Interviewer: The target is a PIN domain-containing protein from Actinomycetes, with this sequence: MYLLDANAFMEANRLYYAFDIAPGFWTWLGDPTHVGQVASIGAVKDEITAGTGDLVDWARTRPDSFWLDDTADVVAAMTEIAAWATSPARQYRQEAIDEFLDSADYKLIAHALATGSTVVTREQPAPDSKKRIKIPDVCLAFNVAWTEPFSAYRGLGLRLVA

The starting minibinder is: SERRRELERKLRKKKELYPDFLPAMIETYIRAYEQAKREQGRMSGEEAVEYLNNLLKAFIRMARQMALEILRVLRELREA

In silico complex, binder last:
């Protein structure tokens, strides 16, 4: 299962698949045939719906099952990731730890760890950075698969035809 | 109403999750303590204490956020 980060939705809307130019992408992404194959989480929904617009309307019309619920396994994953991030072995700045643990990204990785899912993000690894905790670096530490959006969409069979 | 049902569902799910939160935090904290003790030759006693304090603060933050989320849902239900 692919779990989309918040930026995957926002950049799709802003940069790659504007609703007025490529409405077929959003119809495809929300297609019922993708149930159990593509999803995200409530924290991501909250982040992308913090305003108005086509993306907000699209997100609010998804079935409840598109936004995965927290479970006991997710909570356990969250505590393990927090222990990893706070360990002196990481040497992250406290500001970076605090920002990460408050983020939707933290919960998204916890969901992926708990369910064996793949995180979909355009973030790039930054193994030497102490200023920011990046999705790929956490994924690597926990053996969570991650991929870029185009690779995920290609793997799901996206074809936008005229 | 659709909004009221959504809020009641959200509240129910949060309440079902609550009993799992504290045991997970305690288990992870104990493992972090045991790891810090094993690695004391590679980590100073001061580093180990700082690590455990920062992890405890992170868990307190997580617990506070969950409580605040529950309170927000309850407030919205009164208004729905």
């Amino acid at each position: 299962m692919y779990l989309l980060d918040a930026n995957a939705f926002m950049e799709a809307n802003r940069l790659y698949y504007a609703f007025d130019i490529a409405p077929g992408f959003w119809t495809w992404l929300g297609d019922p045939t993708h149930v159990g194959q593509v999803a995200s989480i409530g924290a991501v929904k909250d982040e992308i719906t913090a305003g108005t617009g086509d993306l907000v309307d699209w997100a609010r019309t998804r079935p409840d099952s598109f936004w995965l619920d927290d479970t006991a396994d997710v909570v356990a994953a969250m505590t393990e990731i927090a222990a990893w991030a706070t360990s002196p072995a990481r040497q992250y700045r406290q500001e970076a730890i605090d920002e990460f643990l408050d983020s939707a990204d933290y919960k998204l990785i916890a969901h992926a760890l708990a369910t064996g899912s793949t995180v979909v993000t355009r973030e790039q690894p930054a193994p030497d950075s102490k200023k920011r905790i990046k999705i790929p670096d956490v994924c690597l530490a926990f053996n969570v698969a991650w991929t870029e959006p185009f690779s995920a969409y290609r793997g799901l069979g996206l074809r936008l035809v005229a | 109403s659709e909004r009221r049902r959504e809020l009641e569902r959200k509240l129910r799910k949060k309440k079902e999750l609550y009993p799992d939160f504290l045991p997970a935090m305690i288990e992870t904290y104990i493992r972090a303590y045991e790891q810090a003790k094993r690695e004391q030759g590679r980590m100073s006693g001061e580093e180990a204490v700082e690590y455990l304090n920062n992890l405890l603060k992170a868990f307190i933050r997580m617990a506070r956020q969950m409580a605040l989320e529950i309170l927000r849902v309850l407030r919205e239900l009164r208004e729905a």

Designer: All structures and outcomes here are computed rather than measured, with each swap's effect inferred from how a prediction model rates the interface.

Interviewer: What does L55K do to the binder?

Designer: Predicted affinity is far lower than for the starting design, our reference. L55, on the binder's second helix, rests against target A82 and A83. With lysine, no reliable bound arrangement emerges, probably because those alanines offer nothing to offset a charge.

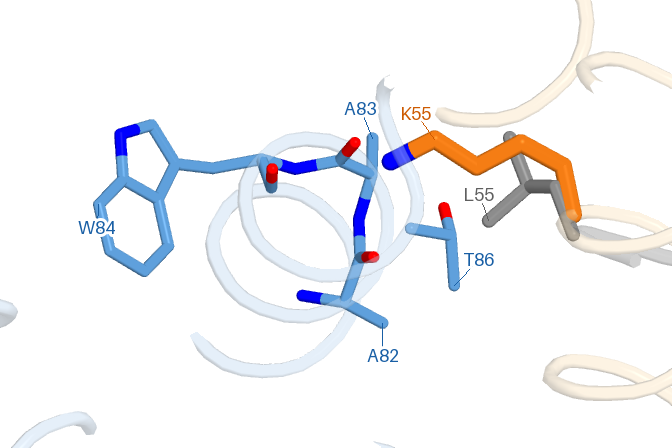
L55K laid onto the reference pose near target A82, A83, W84 and T86, with the old side chain gray, the new one orange and target residues blue. Here and below, any dashes link polar atoms that lie close in one sampled model; only those that persist from model to model count as bonds in the text.

Interviewer: What about R61M?

Designer: It is expected to reduce affinity. R61, also on the second helix, lies against target D98 and forms a salt bridge with D102. Methionine keeps the D98 contact but loses the bridge, suggesting that this acidic patch favors a positive charge.

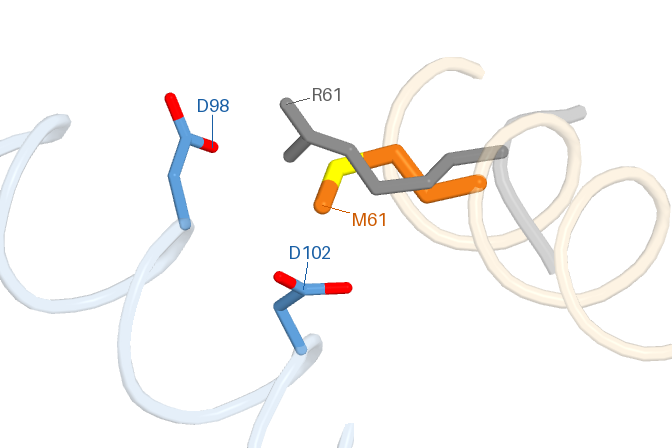
R61M beside target D98 and D102.

Interviewer: And L55V?

Designer: Predicted binding is reduced. The shorter valine reaches target A83 but not A82, and binder Y51 loses its hydrogen bond to the target's A83 backbone. Binder A24 and N54 gain contact with target A76 and T86, respectively, yet being nonpolar seems insufficient without leucine's shape.

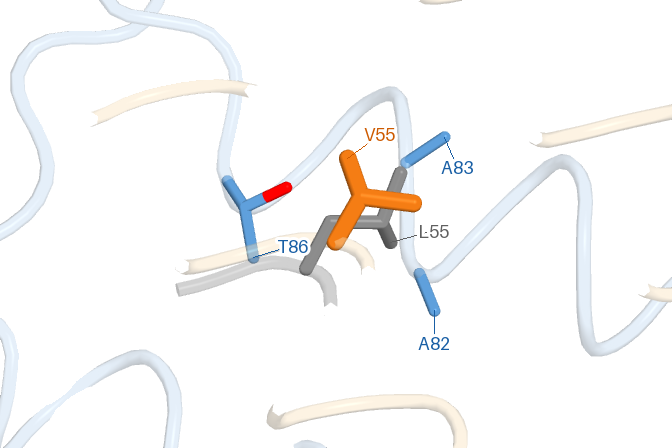
L55V with target A82, A83 and T86.

Interviewer: How does L55Q fare?

Designer: It is predicted to diminish binding sharply. Leucine's contacts with target A82 and A83 give way to an uncertain placement of the binder. Glutamine is neutral, so polarity alone appears unwelcome against these alanines.

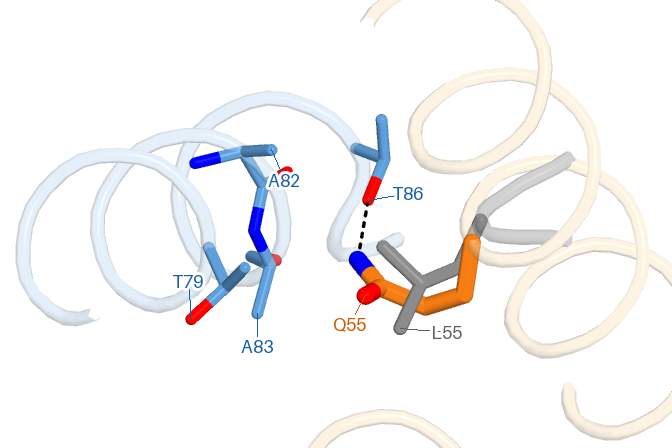
L55Q near target T79, A82, A83 and T86.

Interviewer: What happens with Y51V+F59L, both on the second helix?

Designer: Predicted affinity is much lower. Binder Y51 lies along target T86, S87 and P88 and hydrogen-bonds to the A83 backbone, whereas valine retains only P88. Leucine at 59 still touches target T79, as phenylalanine does. Losing tyrosine's broad ring plausibly hurts, but this mutant cannot separate the swaps.

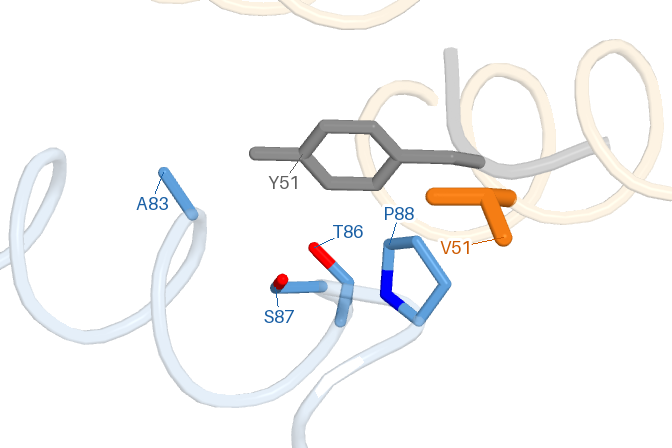
Y51V facing target A83, T86, S87 and P88.

Interviewer: And R9K+F59H?

Designer: The pair is expected to reduce affinity greatly. R9, on the binder's first helix, only grazes target D64, and lysine finds no lasting partner. Histidine at 59 loses phenylalanine's contact with target T79. The more polar ring is the likelier cause, though neither swap is isolated.

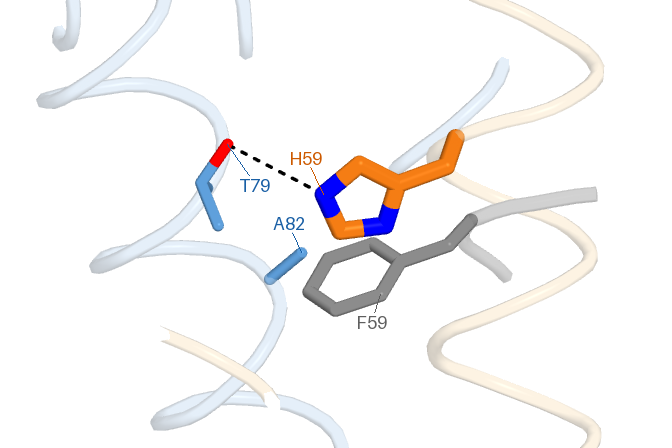
F59H near target T79 and A82.

Interviewer: What does K13Q change?

Designer: Predicted binding is essentially unchanged, so the reference stays. K13, on the first helix, forms a salt bridge with D69 in a target loop. Glutamine hydrogen-bonds there instead, while binder R9 takes up a salt bridge with that aspartate, which may compensate.

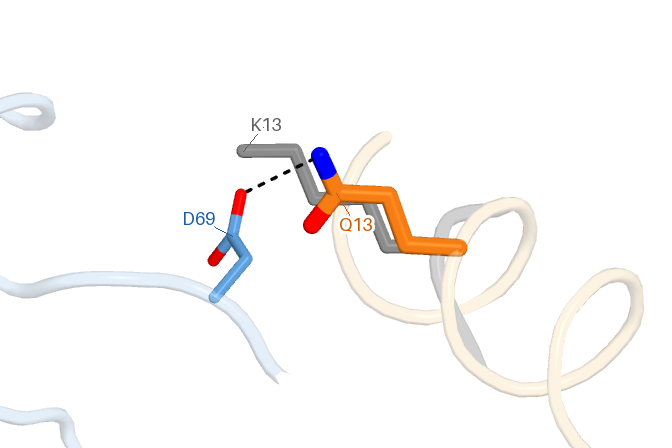
K13Q next to target D69.

Interviewer: What about K13E+A24T?

Designer: Predicted affinity is lower. Glutamate replaces the salt bridge to target D69 with a nearby like charge, although binder R9 and K14 now bridge to target D69 and D70, respectively. Further along the first helix, threonine at 24 presses against target V75 and A76, which alanine only skims. Repulsion is a plausible cause, but the threonine could contribute.

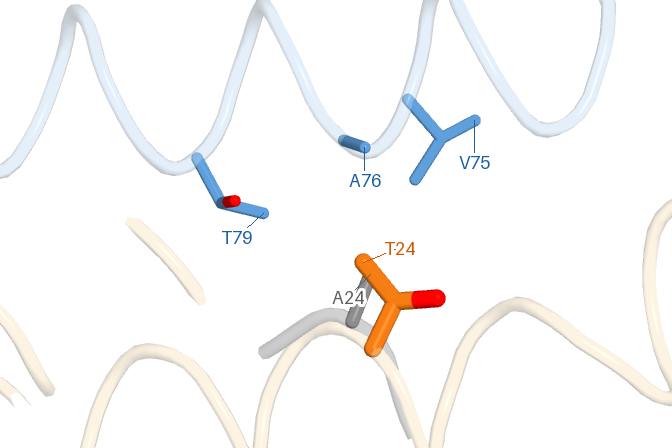
A24T with target V75, A76 and T79.

Interviewer: How does M62I turn out?

Designer: It is predicted to boost binding, and this mutant becomes the reference. On the binder's second helix, methionine's contact with target M78 is exchanged for isoleucine's with target Y106. The stiffer, branched side chain may sit more snugly against that ring, though the changed partner alone doesn't establish why.

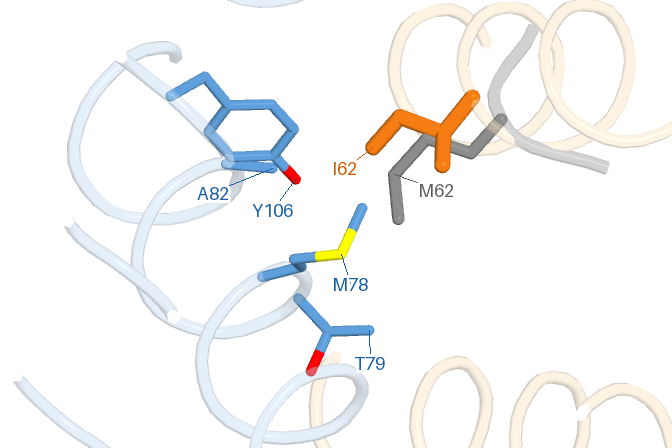
M62I among target M78, T79, A82 and Y106.

Interviewer: With I62 in place, what does R9Y+L55M do?

Designer: Predicted binding is reduced. In this reference, binder R9 forms a salt bridge with target D64, while tyrosine hydrogen-bonds to target D69 instead. Methionine at 55 touches target A83 just as leucine does, but binder M43 leaves target P88 and binder Y51 loses its bond to the A83 backbone. Either swap could be responsible.

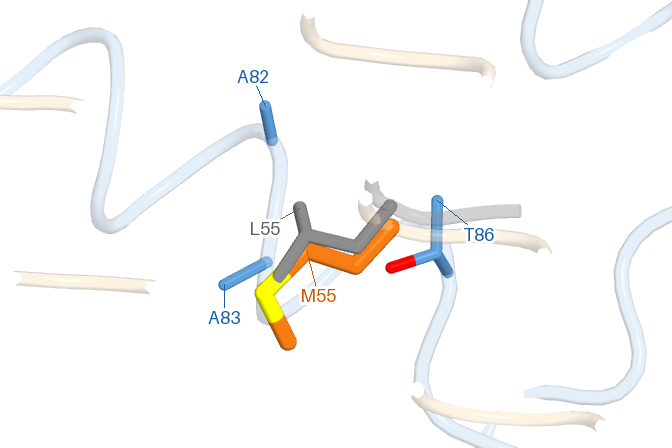
L55M beside target A82, A83 and T86.

Interviewer: And K13H+Y51W?

Designer: Predicted affinity is higher, and both swaps join I62 in the new reference. Histidine gives up lysine's salt bridge but stays against target D69 and hydrogen-bonds to the D70 backbone. Tryptophan keeps tyrosine's contacts with target A83, T86, S87 and P88 and adds a hydrogen bond to T86. Binder L55 also regains target A82. A broad ring with a hydrogen-bond donor seems to suit this helix-to-loop junction, but the credit belongs to the pair.

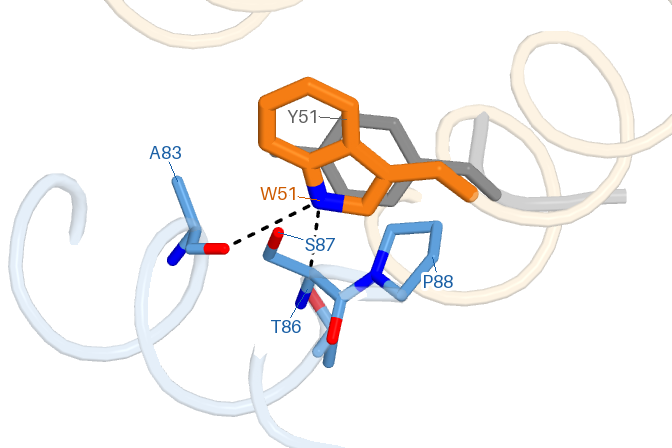
Y51W alongside target A83, T86, S87 and P88.

Interviewer: What about F59L by itself?

Designer: The swap is expected to reduce affinity. Both side chains touch target T79, and binder R9 even regains its salt bridge with target D64, so the contacts don't explain the decline. Phenylalanine's larger, flat face may fill the space better.

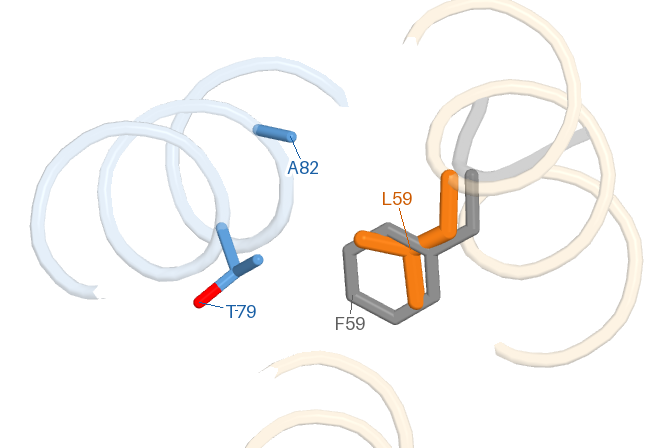
F59L near target T79 and A82.

Interviewer: How does F21L+R61K compare?

Designer: Predicted affinity is about the same, so neither swap is kept. On the first helix, F21 touches target V75 and T79, while leucine reaches only V75. Arginine at 61 bridges to target D98 and D102 in this reference. Lysine keeps the D102 bridge and lies against D98 and L101. Given the methionine result, charge may matter more than which basic residue supplies it.

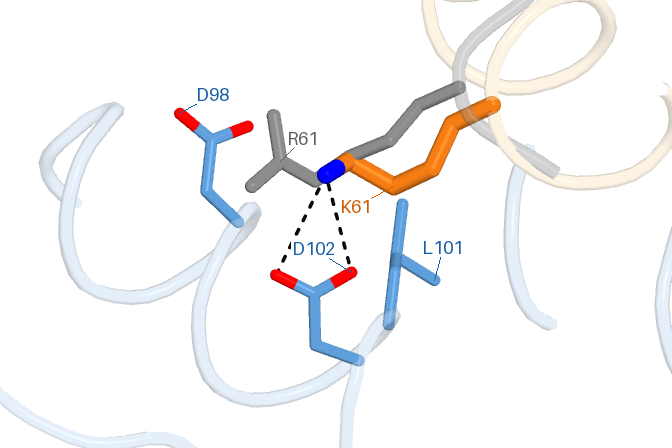
R61K with target D98, L101 and D102.

Interviewer: And Q35R?

Designer: Predicted binding is effectively unchanged, and the reference stands. Neither glutamine nor arginine at this first-helix position holds a contact with the target, so the added charge apparently has no partner there.

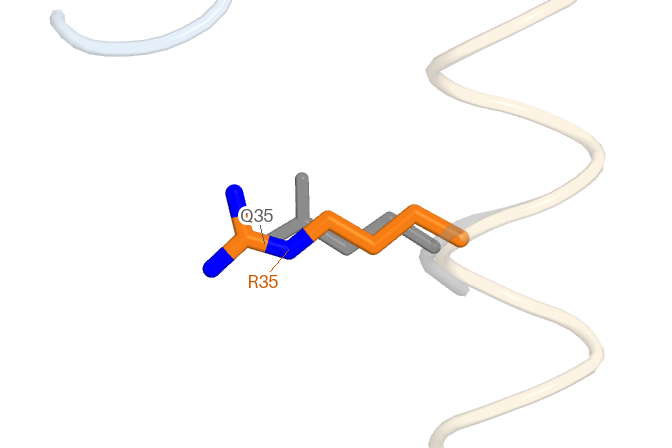
Q35R, with no target residue close enough to be drawn.

Interviewer: What comes of S1G+N54D?

Designer: The pair leaves predicted affinity about level and is not carried forward. The binder's first residue makes no lasting target contact as serine or glycine. On the second helix, N54 only brushes target T86 and Q94, while aspartate settles against T86. Binder F21 also shifts from target T79 to M78, with no apparent net benefit.

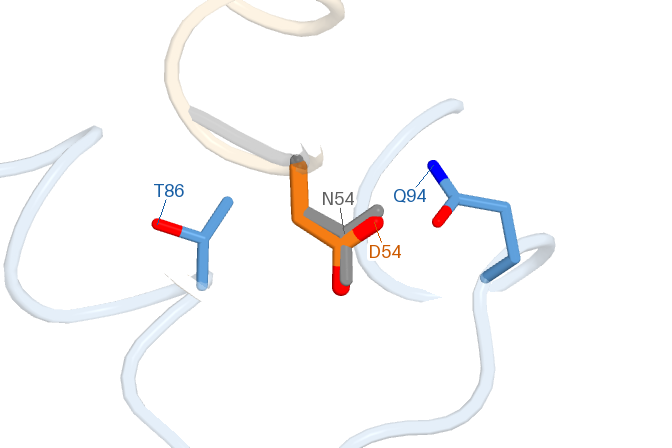
N54D near target T86 and Q94.

Interviewer: What about H13Y+F59R?

Designer: It is predicted to diminish binding severely. The reference has H13 against target D69 and D70 and F59 against target T79, but the mutant cannot be placed with any certainty. A charge at 59 is a likely culprit, given the other replacements there, although the bulkier tyrosine at 13 may share the blame.

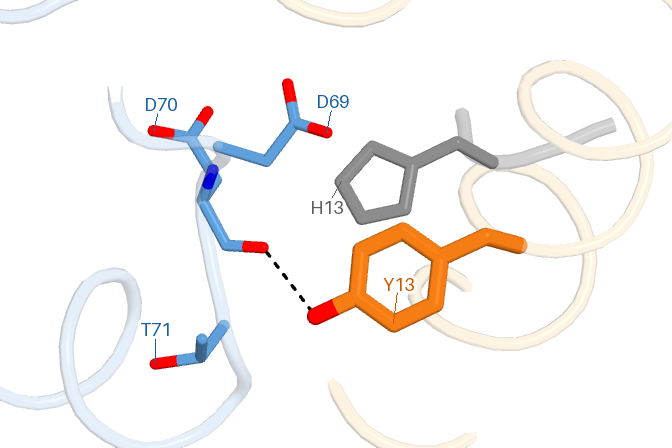
H13Y beside target D69, D70 and T71.

Interviewer: And T28H?

Designer: Predicted affinity is far lower. T28, on the first helix, touches and hydrogen-bonds to target T79. Histidine keeps that, adds a bond to target E80 and reaches A83. Elsewhere, however, binder D20 leaves target A72, binder M43 leaves target P88, and binder W51 loses its bond to the A83 backbone. The larger ring probably makes its local contacts at the expense of the overall fit.

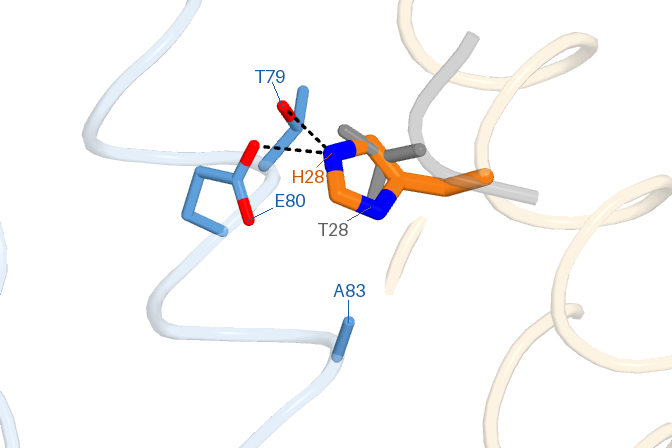
T28H facing target T79, E80 and A83.

Interviewer: What does N54D do alone?

Designer: Predicted binding is again about unchanged, so it is not kept. Aspartate rests against target T86, where asparagine only skims T86 and Q94. It gains no salt bridge or hydrogen bond to the target, which may be why the closer contact adds little.

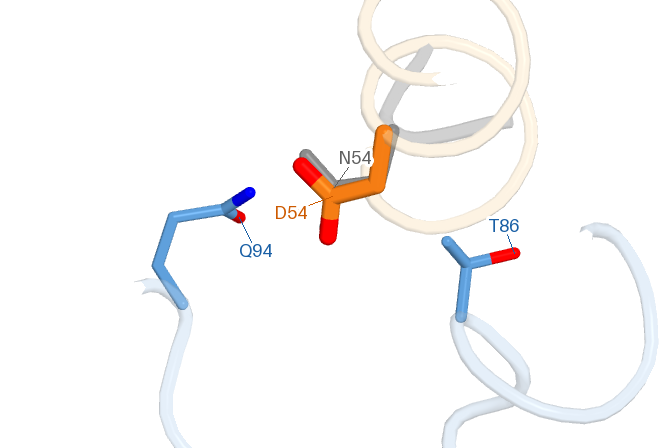
N54D as a single swap, with target T86 and Q94.

Interviewer: Which design comes out best overall?

Designer: The one carrying K13H+Y51W+M62I, with a confidently modelled interface and predicted affinity far higher than at the start. Its sequence is: SERRRELERKLRHKKELYPDFLPAMIETYIRAYEQAKREQGRMSGEEAVEWLNNLLKAFIRIARQMALEILRVLRELREA

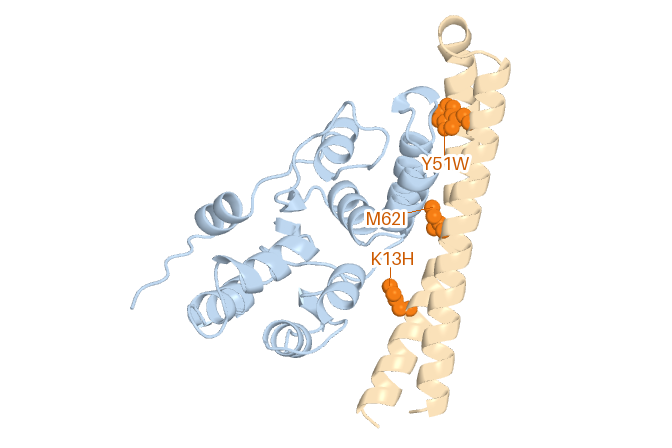
The final complex, with the target pale blue, the binder pale orange and the side chains that differ from the start as orange spheres.

Interviewer: What does this target want from a binder?

Designer: The predictions favor a close, largely nonpolar fit along the target helix bearing T79, A82 and A83. On the binder, that means leucine at 55, phenylalanine at 59 and a small residue such as threonine at 28. Isoleucine at 62 is favored against target Y106. A large aromatic that can donate a hydrogen bond appears to suit 51, against target A83 and T86 to P88, with tryptophan's gain seen only alongside H13.

At the target's acidic patches, the predictions favor a positive side chain at binder 61, facing D98 and D102, and a hydrogen-bond donor such as histidine at 13, near D69 and D70. Binder L17, D20, F21, A24, R31 and M43 complete the modelled interface, though none is swapped alone, while the swaps at 1, 35 and 54 make little difference.

The predictions disfavor polar, charged or shorter side chains at binder 55, a smaller one at 59, histidine's bulk at 28 and loss of the charge at 61. On the evidence of paired swaps only, they also argue against polar or charged residues at 59, valine at 51 and a negative charge at 13.